The target is an HxlR family transcriptional regulator.

Target sequence: MMVMAVLERPTRFNEIKRQLEGVTQRVLTQTLRKLERNGMIRRRVLETSPLGVEYSITPLGESFRDPFTRLYEWTVEHSDDVLSAQHEYDARRATG

Starting nanobody, numbered sequentially along its chain: EVQLVESGGGVVQPGGSLRLSCAASGFTDSLHLLYWYRQAAGIERELIASIGVKGKGSYVDSVKGRFTISRDNSENTMYLQMNSLRAEDTGLYYCARTPIYGFILGALFGGDQAYWGQGTLVTVSS

The structures and binding effects described here, however plausible, are computed predictions and have not been measured.

## Design 1: L105V

Binder L105, in CDR3, rests against target F68. Should L105V bind worse than the starting nanobody, our first template?

Yes, it is predicted to bind worse, and the template stays. No reliable bound structure emerges, but valine's shorter side chain may fail to reach the aromatic ring.

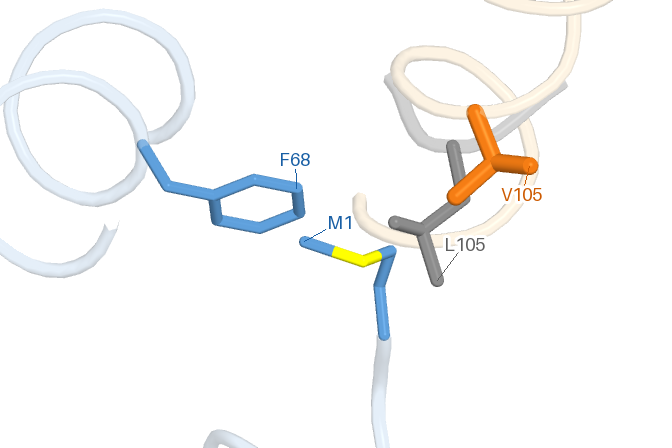
L105V beside target M1 and F68, with the old side chain in gray, the new one in orange and target residues in blue. Each close-up shows one of several predicted models, with close polar atoms joined by dashes; the text follows the consensus of the predictions, so the two can differ.

## Design 2: G52E

In CDR2, the backbone of binder G52 hydrogen-bonds to target D80. Does G52E help or hurt?

It hurts predicted binding badly, so glycine stays. The complex cannot be modelled with confidence. Glutamate probably crowds the loop while bringing a negative charge toward the target's aspartate.

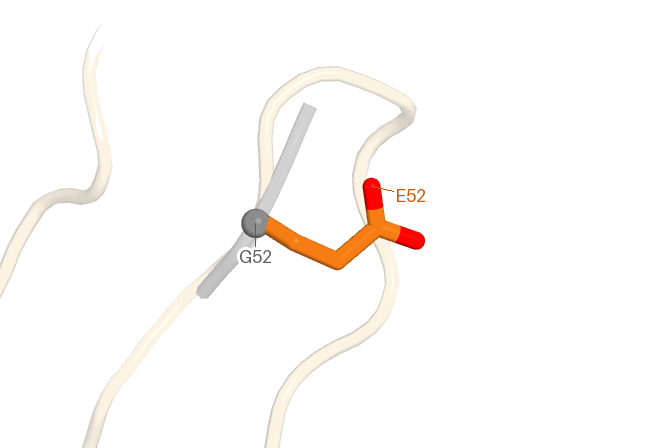
G52E, with the old binder laid onto the new pose and no target residue near enough to draw.

## Design 3: G110V

Binder G110, in CDR3, makes a backbone hydrogen bond to target K34. What happens to affinity with G110V?

Predicted affinity falls, and the substitution is dropped. The binder's placement becomes uncertain. Branched valine may resist a backbone shape that glycine adopts easily.

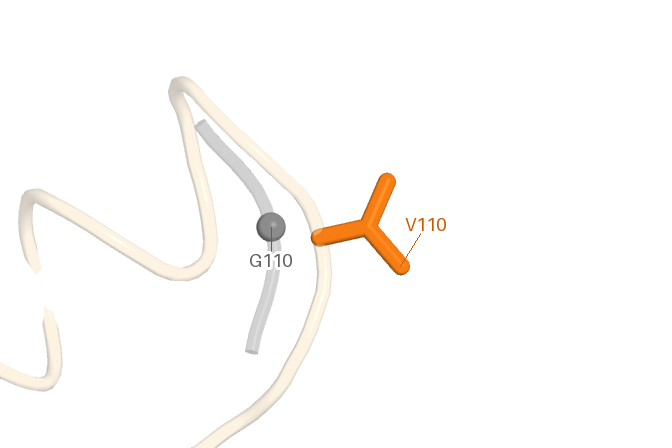
G110V, with no target residue close enough to show.

## Design 4: S50A

Binder S50, in CDR2, touches target L83 and hydrogen-bonds to target H87. Is S50A likely to strengthen binding?

No, it is predicted to weaken it, so serine stays. There is no dependable structure to inspect, but alanine lacks a hydroxyl, and losing the bond to histidine is the likely cost.

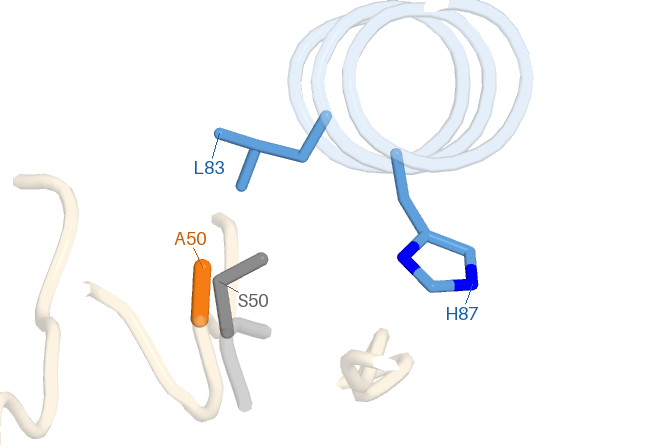
S50A beside target L83 and H87.

## Design 5: S58T

Binder S58, in CDR2, hydrogen-bonds to the backbone of target S84 and lies against target H87. Is S58T tolerated without loss of affinity?

No, computed affinity drops, and the template is unchanged. The bound arrangement is uncertain. Since threonine keeps the hydroxyl, its extra methyl may crowd the site or turn that hydroxyl away.

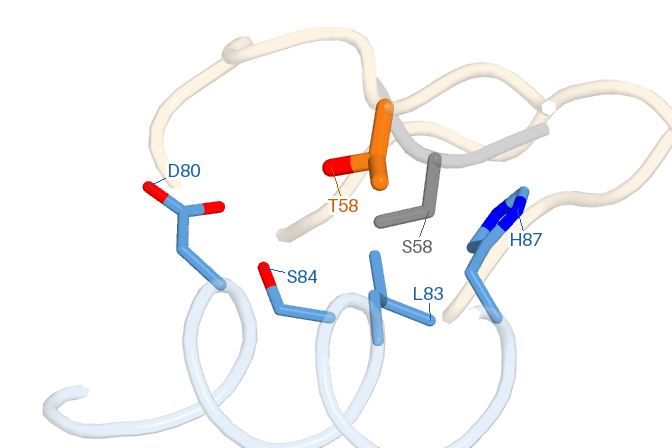
S58T among target D80, L83, S84 and H87.

## Design 6: F103Y

Binder F103, in CDR3, leans on target T75. Does F103Y weaken binding?

No, it strengthens predicted binding, and this design becomes the template. Tyrosine keeps the T75 contact and adds a hydrogen bond to target Q86, while binder L105 gains contact with target F64. The hydroxyl probably helps by finding a polar partner without sacrificing the ring's packing.

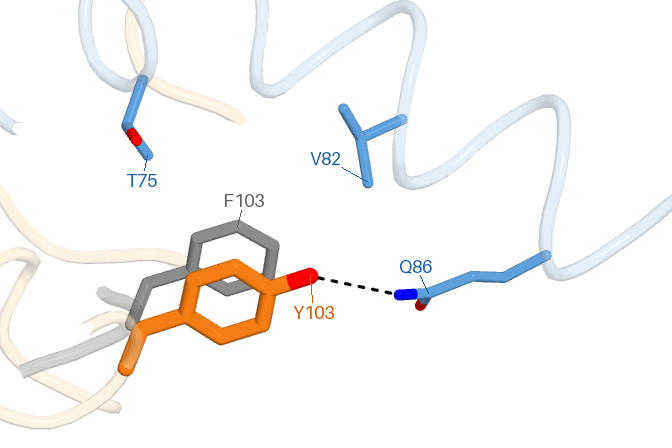
F103Y with target T75, V82 and Q86.

## Design 7: Y115D

In the template, binder Y115 of CDR3 touches target V27. Should the Y115D variant bind worse?

No, it is expected to bind about the same, and it is not carried forward. Aspartate instead touches and hydrogen-bonds to target T24. Binder E1 gains packing and a hydrogen bond at target Q25, but binder D29 comes near the like-charged target E21. These gains and costs may cancel.

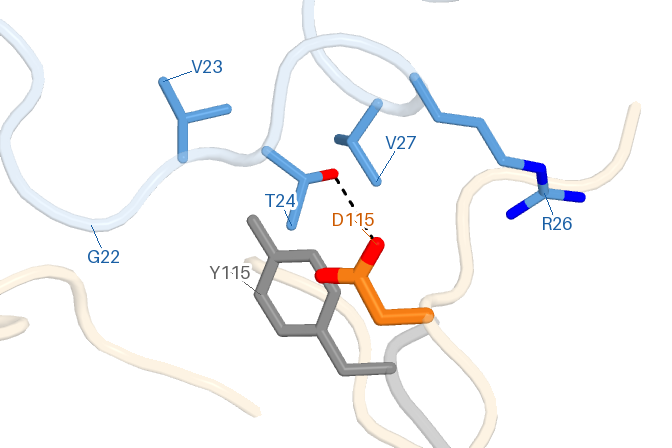
Y115D near target G22, V23, T24, R26 and V27.

## Design 8: I104L

Binder I104, in CDR3, nestles among target F68, L71, Y72 and T75. Does I104L help or hurt?

Neither, by prediction, so isoleucine stays. Leucine meets the same residues, suggesting that either hydrophobic shape fills this patch. Elsewhere, binder L108 gains target F68, binder L105 leaves target F64, and binder Q113 loses its hydrogen bond to target T31.

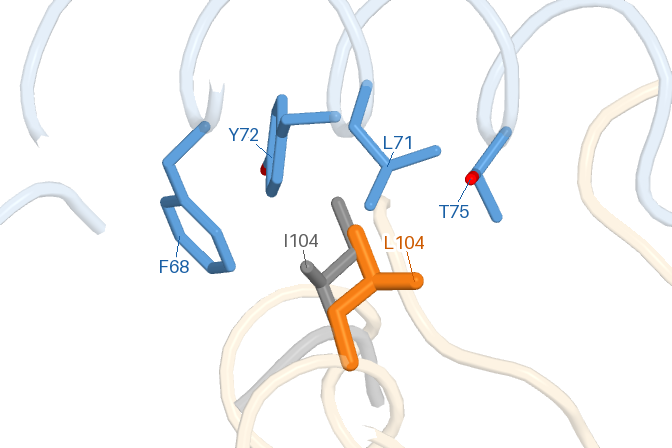
I104L among target F68, L71, Y72 and T75.

## Design 9: G106Y

Binder G106, in CDR3, has no consistent contact with the target. How does affinity respond to G106Y?

Predicted affinity falls sharply, and glycine is kept. Tyrosine finds no lasting partner either. Binder T28 gains contact with target E21 and binder L105 loses target F64, which hardly explains so large a drop. The loop may need glycine's flexibility.

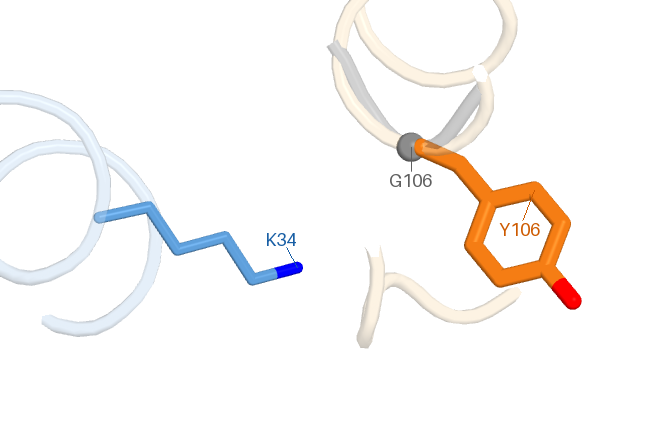
G106Y near target K34.

## Design 10: I100T

Binder I100, in CDR3, sits against target Y72 and T75. Is I100T likely to strengthen binding?

No, binding is predicted to be far weaker, and the template stands. No trustworthy pose is found. Smaller, more polar threonine probably covers the target's aromatic ring less well than isoleucine does.

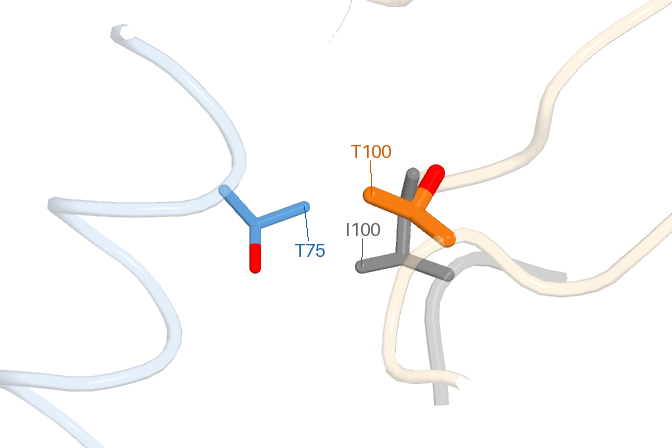
I100T near target T75, with the old binder laid onto the new pose.

## Design 11: Y101F

Binder Y101, in CDR3, contacts target F68 in the template. Is Y101F tolerated without loss of affinity?

No, much of the predicted affinity is lost, and the substitution is set aside. The pose is unreliable. Only a hydroxyl is removed, which suggests that a polar tip matters here, although the template's contacts reveal no partner for it.

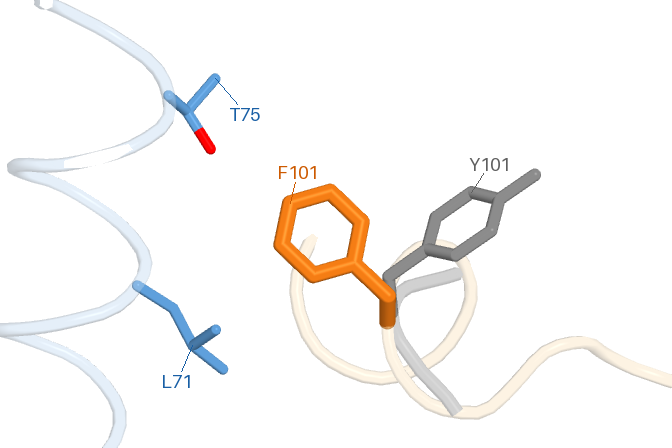
Y101F near target L71 and T75, with the old binder superimposed on the new pose.

## Design 12: I104T

Binder I104 presses into the patch formed by target F68, L71, Y72 and T75. Does I104T weaken binding?

Yes, predicted binding weakens greatly, so isoleucine remains. The complex has no convincing arrangement. Given that leucine is tolerated, the patch seems to need a sizeable nonpolar side chain, which threonine cannot supply.

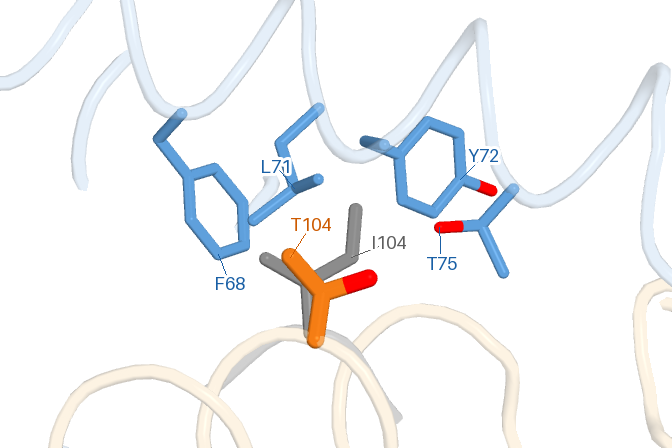
I104T with target F68, L71, Y72 and T75.

## Design 13: S58T

In the template carrying F103Y, binder S58 still bonds to the backbone of target S84 and touches target H87. Should S58T bind worse in this setting?

Yes, far worse by prediction, and serine is retained. Again the binder cannot be placed reliably. A loss in both backgrounds supports the idea that this site has little room for an added methyl.

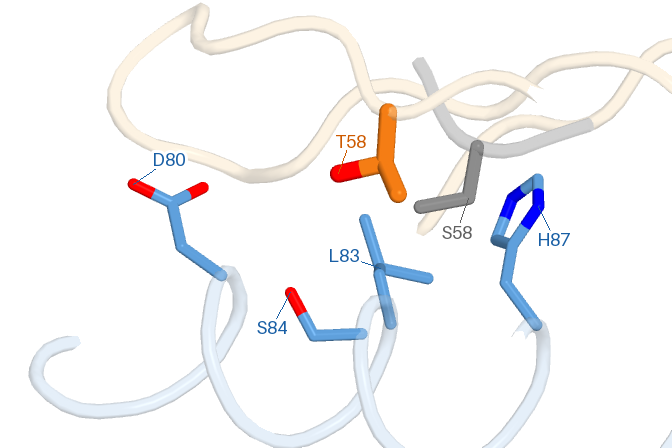
S58T beside target D80, L83, S84 and H87.

## Design 14: Y101E

Binder Y101 lies against target F68. Does Y101E help or hurt?

It helps predicted binding, and this design becomes the template. Glutamate touches target M2, V3, T31, F68 and Y72, and hydrogen-bonds to the backbone of V3. Binder P99 and F109 gain contacts with target V27 and M40 respectively, and binder Q113 bonds to the backbone of target V27.

Glutamate and tyrosine both have a polar end, which phenylalanine lacks. That may matter more than a ring here, with the carboxylate well suited to backbone NH groups near the target's N-terminus.

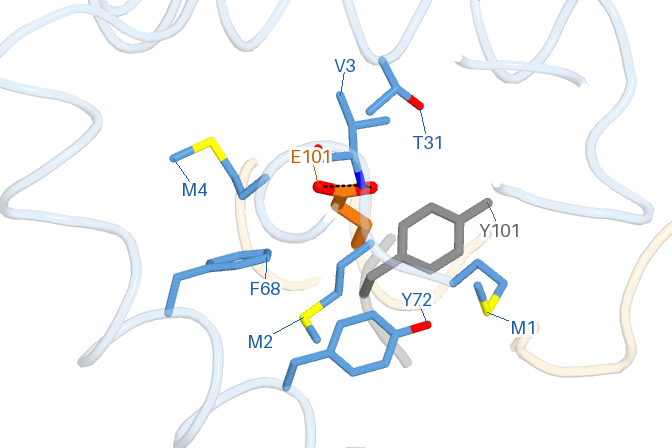
Y101E among target M1, M2, V3, M4, T31, F68 and Y72.

## Design 15: V53I

Binder V53, in CDR2, touches target V76 and hydrogen-bonds through its backbone to target S79 and D80. What happens to affinity with V53I?

Computed affinity holds steady, and valine stays. Isoleucine makes the same contacts, so its extra carbon apparently adds little at a position whose hydrogen bonds come from the backbone.

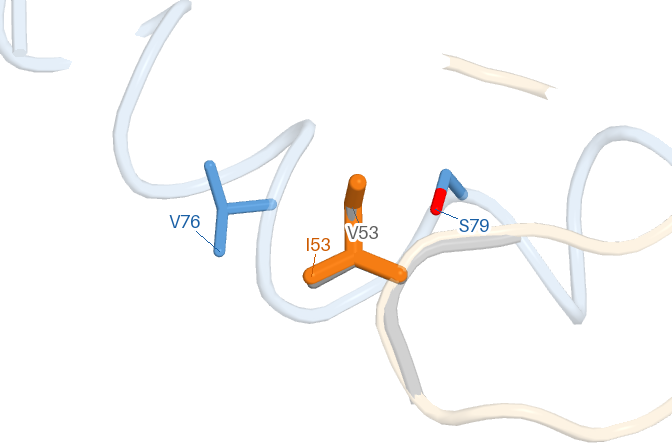
V53I beside target V76 and S79.

## Design 16: G102L

Binder G102, in CDR3, only grazes target K34. Is G102L likely to strengthen binding?

Yes, stronger binding is predicted, and this design becomes the template. Leucine settles against target T31, plausibly filling space that glycine leaves empty. Binder E1 gains a salt bridge to target K17 and contact with target T24, while the backbones of binder V2 and target G22 form a hydrogen bond. Binder P99 loses target V27 and binder E101 loses target V3, so the benefit may partly reflect a wider shift.

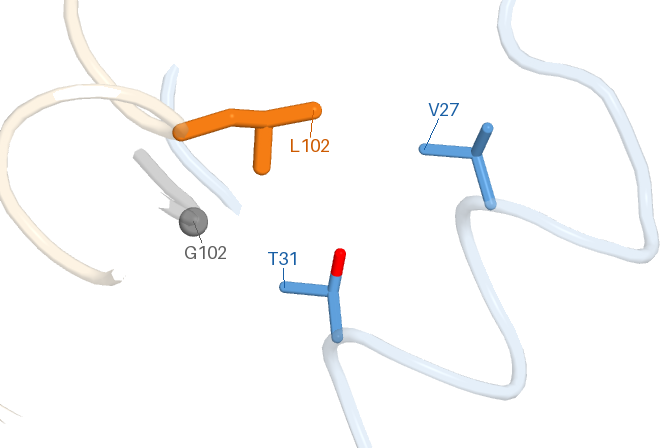
G102L with target V27 and T31.

## Design 17: Y103V

Binder Y103 rests on target T75 and hydrogen-bonds to target Q86. Is Y103V tolerated without loss of affinity?

No, predicted affinity drops steeply, and tyrosine stays. Valine holds no stable contact with the target, although binder T28 picks up target E21. Valine is probably too short to replace either the ring's packing or the hydroxyl's bond.

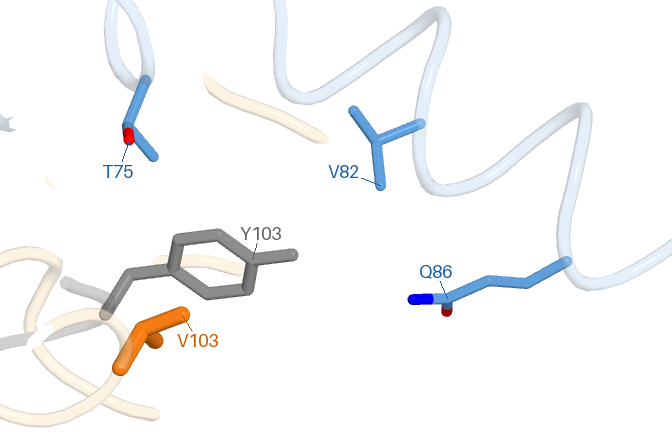
Y103V near target T75, V82 and Q86.

## What the target wants from a binder

The best design of the series carries Y101E/G102L/F103Y. It is predicted to bind far better than the starting nanobody, and its interface is modelled with confidence.

Final sequence: EVQLVESGGGVVQPGGSLRLSCAASGFTDSLHLLYWYRQAAGIERELIASIGVKGKGSYVDSVKGRFTISRDNSENTMYLQMNSLRAEDTGLYYCARTPIELYILGALFGGDQAYWGQGTLVTVSS

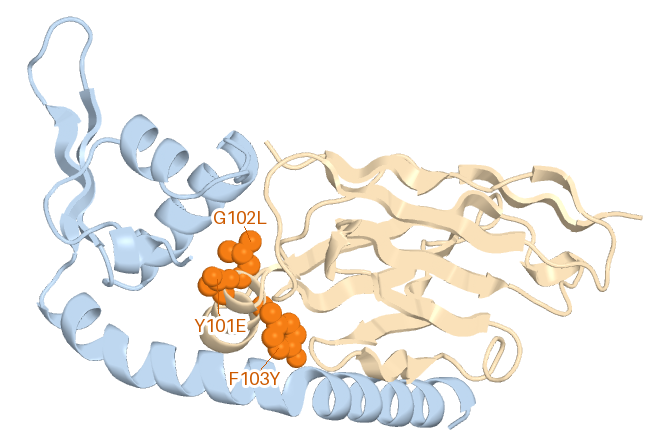
The whole final complex, with the target in pale blue, the binder in pale orange and the side chains that differ from the start as orange spheres.

The predictions favor a CDR3 that lays sizeable hydrophobic side chains on the target's helical surface at F64, F68, L71, Y72 and T75. In the binder, that means isoleucine at 100, isoleucine or leucine at 104, and leucine at 105, with the untested L108 and F109 packing alongside. They also favor glutamate at binder position 101, which bonds to the backbone of target M1 in the final model, leucine at 102 against target T31, and tyrosine at 103 to reach both target T75 and Q86.

In CDR2, the modelled grip is mostly polar. The binder's backbone from G52 to K56 bonds to target D80, and small serines at 50 and 58 suit target H87 and S84. Binder positions 53 and 115 accept isoleucine and aspartate respectively, with no predicted gain.

The predictions argue against shrinking the binder's side chains at 100, 103, 104 or 105, removing the polar group at 50 or 101, adding a branch at 58, or putting bulky residues in place of G52, G106 or G110. Glycines need judging individually, however, since position 102 is predicted to do better with leucine.